Client: Which surface does this minibinder cover? Its target is a nuclear transport factor 2 family protein from Actinomycetes.

Target sequence: MASTDGGHRHEHAAGSGAPLPAHATPFDNHSVEHGPESVVRSYYELVDANRVEDMLALFDDQAIYRRPGYEPLNGKSMLRSFYNGVRVIEHGSHQITCVIKQDRSAAVVGCFEGKLKSGSQVNVRFSDFFSLNEQGLITERDTFFFTPSI

Starting binder, 68 residues: MLTEKEIEAKYTWFAMYINMKSSDKKRLKKIVKKVFLGKHFDDFIDFVFDNPDISLEEFKEYVKKVEQ

Here is the predicted structure of the unmutated complex.
């Protein structure tokens, strides 16, 4: 039963198992910007760790996710259904090459490597564009896959 | 001034734009224009569109000229 053994928790993205020293001191309240880049990197960490509810907490209730192959996913309810069932990825890791922030937007270039639920391996270059509201919640995510013209 | 990695990211986006053949092309252009601030954004897009085989090095040179 796929929905059952949800073997999703077997992991912590072990590849990045080194503990982050992020909580080293209280001095961090010196307002390192909690802008779009921080939220976006948290998104990838949480989705790679299969921590779906924590990842969804980064999104506004009315957020829209657009990606190739699907109609727009409107609202947190559709996002939850996507990440818990429709998504074909069994396990994977996002490797972020660059994040460019502009106002309350962030643009990401990276590659994803992972395993499909079918058992096939996948490696794809991608770009994501995130828009955040004034509360720092993601309101839009737009994914594009690199497809060279060759 | 953009870093080398940021210039590469812009090159990747424009290369994606050139290779698209759907409504996604319009969506990408709209998003890229929204993310980039600057009076040379349209020139950026038009330059890449007019030079679809531009190399990364040529693109870096163009970006440096435009951002002066």
């Amino acid at each position: 039963m796929a929905s059952t053994d949800g073997g999703h928790r077997h992991e912590h993205a072990a590849g990045s198992g080194a503990p982050l020293p992020a909580h080293a001191t209280p001095f961090d309240n010196h307002s390192v910007e909690h802008g779009p880049e921080s939220v976006v990197r948290s998104y990838y960490e949480l989705v790679d760790a299969n921590r779906v509810e924590d990842m969804l907490a980064l999104f506004d209730d009315q957020a829209i996710y657009r990606r190739p192959g699907y109609e727009p996913l409107n609202g947190k309810s559709m996002l939850r259904s996507f990440y818990n069932g429709v998504r074909v990825i069994e396990h994977g890791s996002h490797q972020i090459t660059c994040v460019i922030k502009q106002d309350r937007s962030a643009a990401v270039v990276g590659c994803f490597e992972g395993k499909l639920k079918s058992g096939s391996q996948v490696n794809v270059r991608f770009s994501d564009f995130f828009s955040l509201n004034e509360q720092g919640l993601i309101t839009e995510r737009d994914t594009f896959f690199f497809t060279p013209s060759i | 001034m953009l870093t080398e990695k940021e210039i590469e990211a812009k090159y990747t986006w424009f290369a994606m734009y050139i290779n698209m053949k759907s409504s996604d092309k319009k969506r990408l252009k709209k998003i890229v224009k929204k993310v980039f601030l600057g009076k040379h954004f349209d020139d950026f897009i038009d330059f890449v569109f007019d030079n679809p085989d531009i190399s990364l090095e040529e693109f870096k040179e163009y970006v440096k000229k435009v951002e002066q």

Consultant: It lays two helices across a sheet of target strands and the adjoining loops. All the structures and binding effects here are computed predictions, not measurements.

Client: The first round swaps binder Ile31 to Ala, in helix 2. What happens?

Consultant: Predicted affinity increases, and this becomes the best design so far, the base for further swaps. Isoleucine rests against target Phe129, Asp142 and Phe144; alanine keeps both rings and leaves the aspartate. Binder Val35 gains target Ala107, while binder Lys5 loses its packing against target Cys98. The smaller side chain may let the helix settle closer.

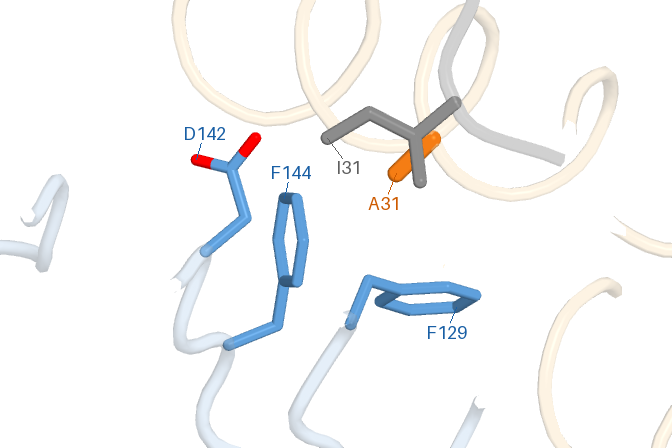
Binder Ile31 to Ala, with the old side chain gray, the new one orange, and target Phe129, Asp142 and Phe144 blue. Each close-up shows one of several predicted models, with close polar atoms joined by dashes; the text goes by what most predictions agree on, which may be fewer bonds.

Client: What about Lys34 to Leu, further along that helix?

Consultant: That is predicted to diminish binding. Lysine forms a salt bridge with target Glu140, whereas leucine only grazes target Gln102 and Ser131. Losing the charge pair is the likely cost, and lysine stays.

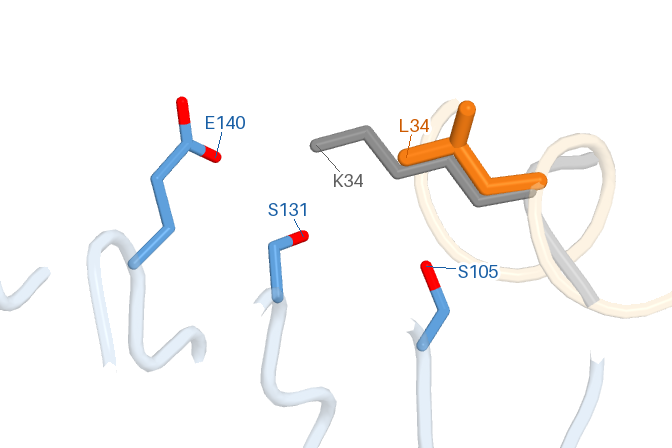
Binder Lys34 to Leu, beside target Ser105, Ser131 and Glu140.

Client: And Met16 to Phe in helix 1, together with Ala31 to Lys?

Consultant: The pair is predicted to be damaging and is dropped. Phenylalanine keeps methionine's contacts with target Phe144, Phe145 and Phe146, trading Ser127 for Arg125 and Phe126. Lysine pairs with target Glu140 and Asp142 but sits near the target's positive Arg66. Meanwhile, binder Lys34 loses its salt bridge and binder Arg27 loses target Arg66 and Thr143. Crowded positive charges may be responsible, though neither swap is isolated.

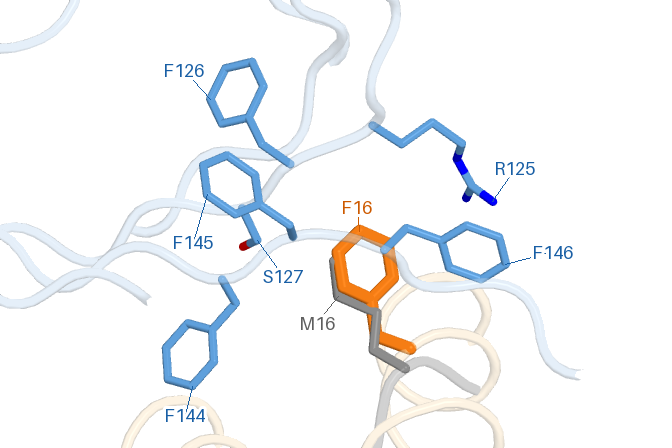
Binder Met16 to Phe, among target Arg125, Phe126, Ser127, Phe144, Phe145 and Phe146.

Client: How does Trp13 to Glu in helix 1 fare with Lys34 to Asn?

Consultant: By the model, that variant is far less likely to bind. Tryptophan covers target Ile100, Ala107, Val109 and Phe129 and hydrogen-bonds to Ser127. The variant cannot be placed reliably, so its contacts are unknown. A carboxylate probably suits that greasy patch poorly, and asparagine lacks the charge to pair with target Glu140.

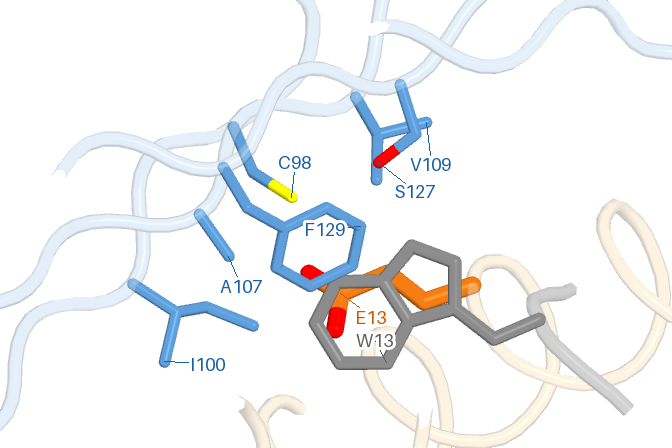
Binder Trp13 to Glu, laid onto the earlier design's pose, near target Ile100, Ala107, Val109, Ser127 and Phe129.

Client: What does Phe36 to Leu do, in the loop after helix 2?

Consultant: Predicted affinity decreases, so it is set aside. Phenylalanine just brushes target Gln102, and leucine just brushes target Ile100. Such faint contacts don't explain the loss.

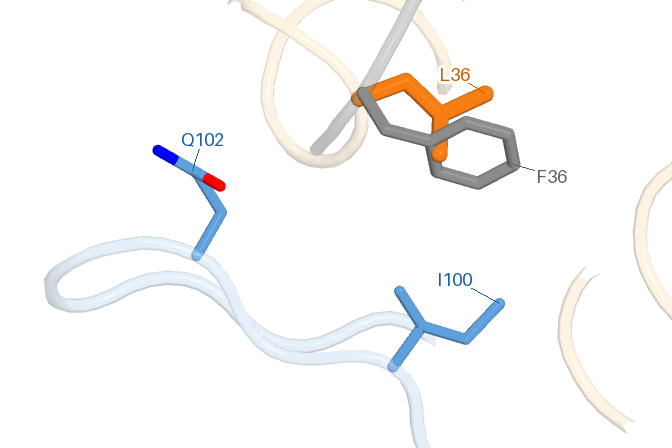
Binder Phe36 to Leu, with target Ile100 and Gln102.

Client: The next round combines Lys5 to Met in helix 1 with Arg27 to Ser in helix 2.

Consultant: Together they are predicted to diminish binding. Methionine sits more fully against target Cys98 than lysine does. But arginine lies along target Arg66 and Phe144, forms a salt bridge with Asp142 and hydrogen-bonds to the Thr143 backbone, and serine retains only Phe144. That lost network plausibly outweighs the added packing.

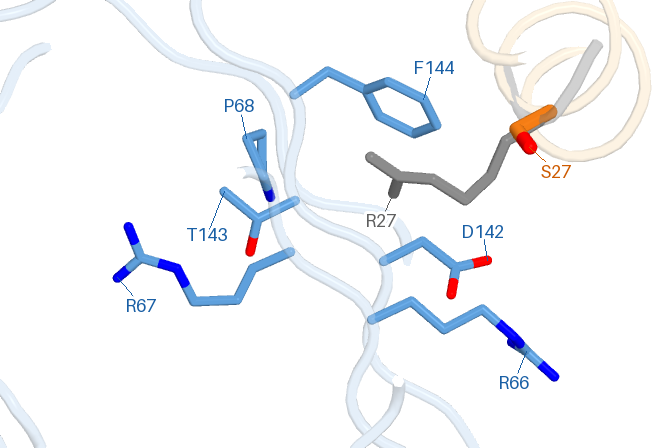
Binder Arg27 to Ser, near target Arg66, Asp142, Thr143 and Phe144.

Client: How about Phe36 to Gly, with Phe49 to Leu in helix 3?

Consultant: This is predicted to boost binding greatly, and both swaps join Ala31 in the best design so far. Binder position 36 still only skims target Gln102, and position 49 has no lasting target contact either way. Binder Met20 gains target Phe144, but the contacts hardly account for so large an effect. A freer loop or altered helix packing might contribute.

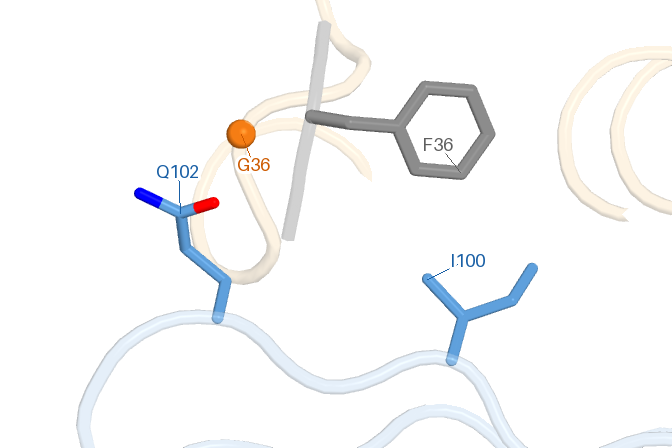
Binder Phe36 to Gly, beside target Ile100 and Gln102.

Client: What follows from Trp13 to Tyr plus Lys34 to Tyr?

Consultant: Predicted affinity decreases sharply. Binder Tyr13 keeps target Val109 and Phe129 but loses Ala107 and the Ser127 hydrogen bond. Binder Tyr34 gives up lysine's bonds to target Ser131 and Glu140 for glancing contact with Gln102 and Ser105. Binder Val35 also loses some packing. Tyrosine seems to replace neither the broad indole ring nor the positive charge.

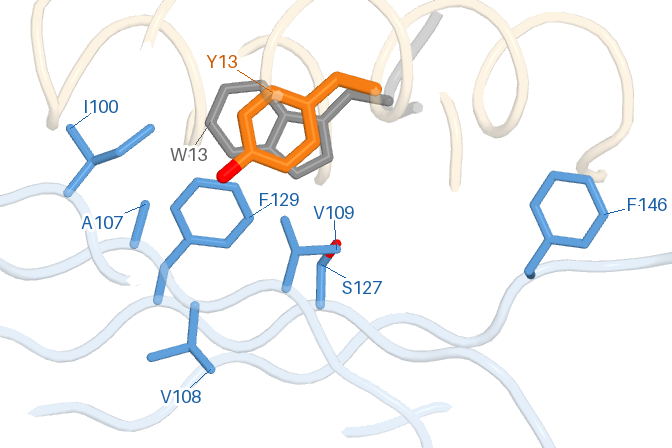
Binder Trp13 to Tyr, with target Ala107, Val109, Ser127 and Phe129.

Client: And Val32 to Trp alone, in helix 2?

Consultant: It is predicted to be severely damaging. Valine fits against target Phe129, which tryptophan scarcely touches. Helix 1 gains some packing, but binder Arg27, Lys34 and Val35 lose contacts with target Asp142, Ser131 and Ala106, respectively. The bulky ring probably shifts helix 2 out of place.

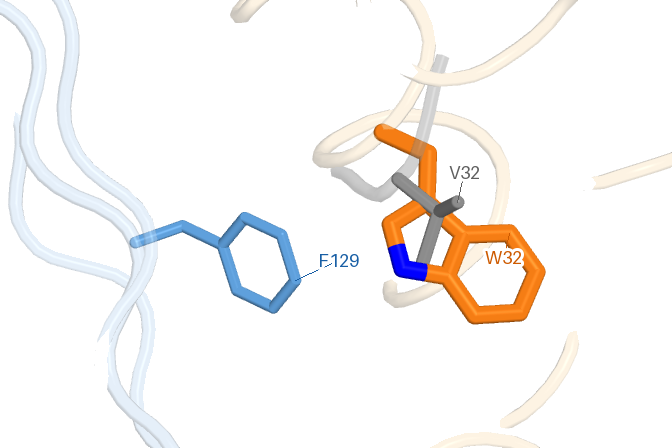
Binder Val32 to Trp, next to target Phe129.

Client: What if helix 1 takes Thr12 to Ile, Trp13 to Phe and Asn19 to Glu?

Consultant: The design is less likely to bind, by the model. Isoleucine firms up threonine's light contact with target Val109, and glutamate, like asparagine, only skirts the target loop around Thr147. Phenylalanine covers much the same patch as tryptophan but cannot donate the hydrogen bond to target Ser127. That may be the cost, although any of the three could contribute.

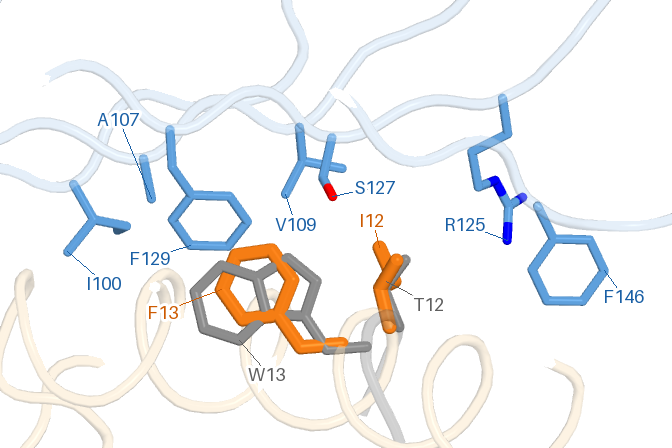
Binder Trp13 to Phe and Thr12 to Ile, near target Ala107, Val109, Arg125, Ser127 and Phe129.

Client: Next come Phe14 to Leu and Ala15 to Arg in helix 1, with Lys34 to Arg.

Consultant: The trio is predicted to be advantageous, and all three carry forward. Binder Arg15 reaches target Phe146, where alanine has no stable contact. Binder Arg34 keeps lysine's bonds to target Ser131 and Glu140 and adds a salt bridge to Asp142, perhaps because its broad charged group spans both acids. Binder position 14 has no lasting target contact before or after. No single swap can take the credit.

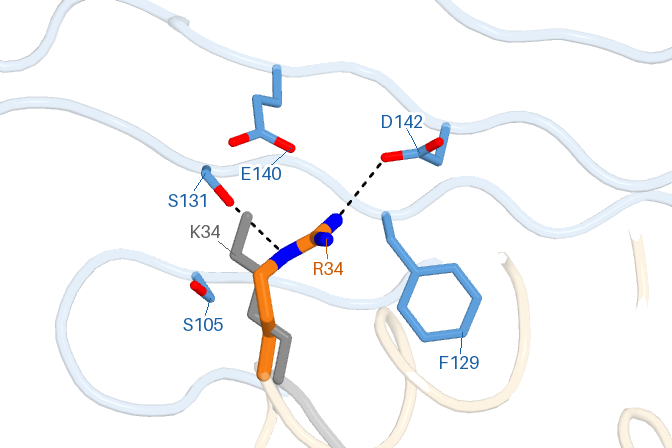
Binder Lys34 to Arg, with target Ser131, Glu140 and Asp142.

Client: On that design, what does Thr12 to Gln do?

Consultant: It is predicted to be tolerated, with essentially no change, so threonine stays. Both polar side chains hydrogen-bond to target Arg125, which may make them interchangeable here.

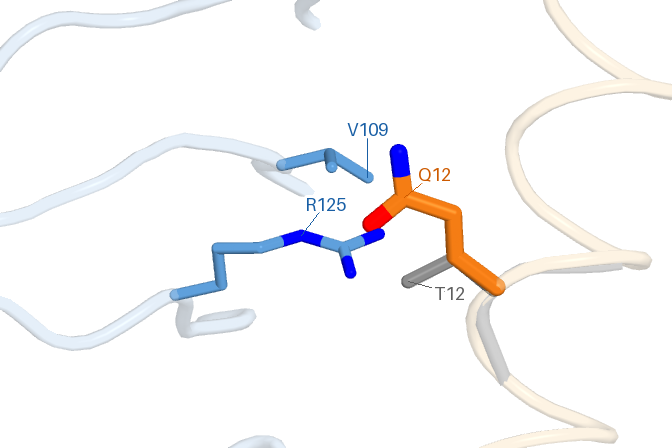
Binder Thr12 to Gln, beside target Val109 and Arg125.

Client: And Met16 to Phe, this time with Arg34 to Lys?

Consultant: Predicted affinity stays about level, and the best design so far stands. Phenylalanine adds target Arg125 and Phe144 to methionine's contacts, while lysine loses the bridge to target Asp142. Binder Asn19 gains target Thr147 and Ser149, but binder Arg15 loses target Phe146. Gains and losses may cancel. This also hints that binder Lys31 is the greater problem in the earlier pairing.

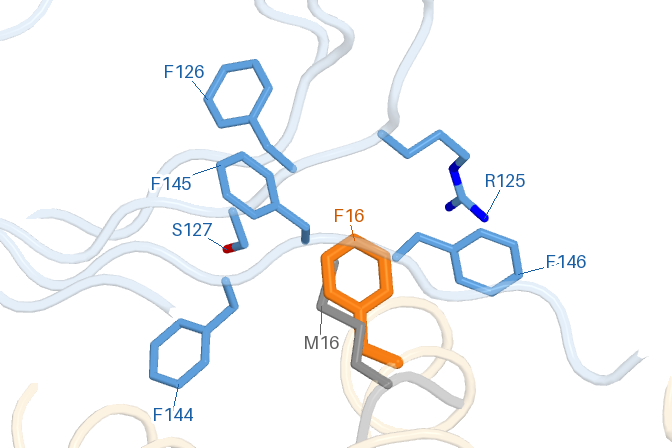
Binder Met16 to Phe, with target Arg125, Phe126, Ser127, Phe144, Phe145 and Phe146.

Client: What about Trp13 to Ser with Arg27 to Leu?

Consultant: They are predicted to diminish binding drastically, and the binder sits differently. Its position 13 leaves the patch around target Val109 for Phe144, Phe145 and Phe146. Its position 27 leaves target Asp142 for the area around Ile100, Ala107 and Phe129. Tryptophan and arginine together probably help fix the orientation.

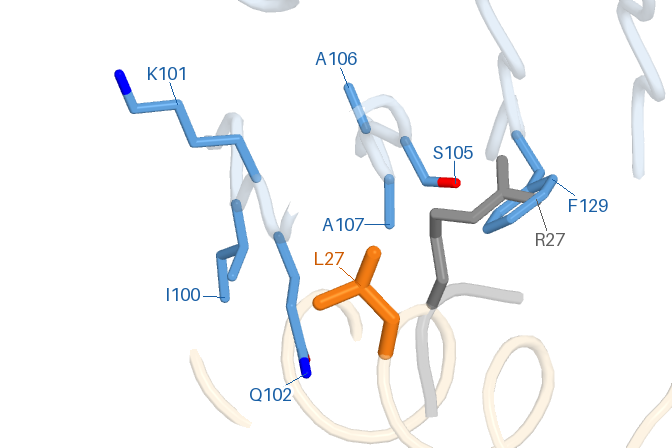
Binder Arg27 to Leu, with the old binder laid onto the new pose, near target Ile100, Gln102, Ser105, Ala107 and Phe129.

Client: How do Leu28 to Trp and Val35 to Met fare, both in helix 2?

Consultant: The model makes that variant far less likely to bind. Tryptophan keeps leucine's target partners, Phe129 and Phe144, and methionine keeps valine's, Ser105, Ala106, Ala107 and Phe129. Elsewhere some packing is gained, while binder Arg27 loses packing against target Asp142 and binder Leu37 against target Ile100. These shifts explain little, though extra bulk may strain a close fit.

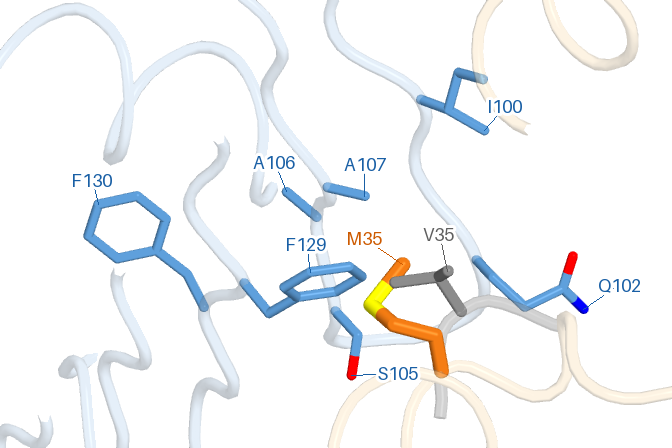
Binder Val35 to Met, over target Ser105, Ala106, Ala107 and Phe129.

Client: And Val35 to Pro?

Consultant: Predicted affinity decreases. Valine's snug packing gives way to fleeting contact with target Gln102, Ser105, Ala107 and Phe129, although binder Lys5 gains target Cys98. Proline also lacks a backbone amide hydrogen and may distort the end of the helix.

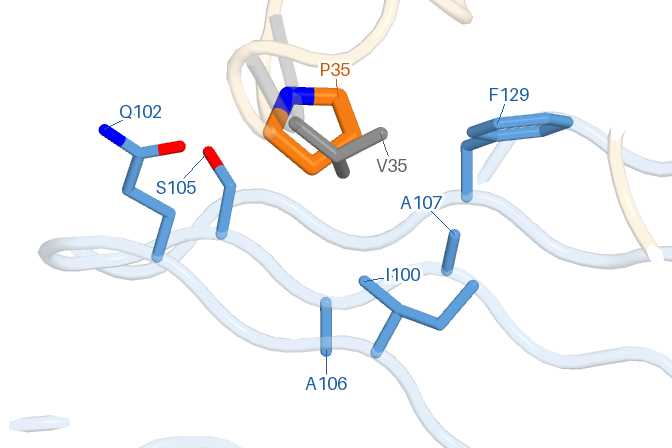
Binder Val35 to Pro, near target Gln102, Ser105, Ala106, Ala107 and Phe129.

Client: Which design ranks best overall?

Consultant: The one from round eleven, carrying Phe14 to Leu, Ala15 to Arg, Ile31 to Ala, Lys34 to Arg, Phe36 to Gly and Phe49 to Leu. It is predicted to bind far better than the start, with a confidently modelled interface.

Its sequence: MLTEKEIEAKYTWLRMYINMKSSDKKRLKKAVKRVGLGKHFDDFIDFVLDNPDISLEEFKEYVKKVEQ

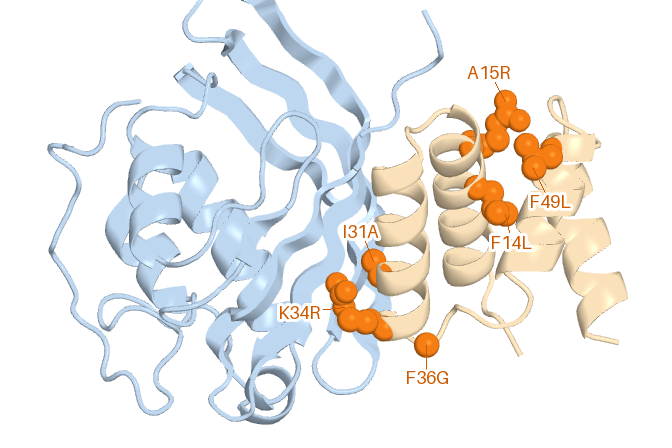
The whole final complex, with the target pale blue, the binder pale orange and side chains that differ from the start as orange spheres.

Client: So what does this target want from a binder?

Consultant: The predictions favor a close hydrophobic fit edged with polar bonds. On binder helix 1, they favor Trp13, which covers target Ala107, Val109 and Phe129 while bonding to Ser127. Binder position 12 accepts threonine or glutamine facing target Arg125, and binder position 16 takes methionine, or possibly phenylalanine, by target Phe145 and Phe146.

On helix 2, they favor modest aliphatic side chains, Leu28, Ala31, Val32 and Val35, around target Phe129. They also favor binder Arg27 and an arginine or lysine at 34, facing target Asp142 and Glu140. Binder Gly36 and Leu49 are favored as a pair, despite little target contact.

They argue against replacing binder Trp13, removing the positive charge at 27 or 34, and placing lysine at 31, proline at 35 or extra bulk at 28, 32 and 35, though several of these cautions rest on combined swaps.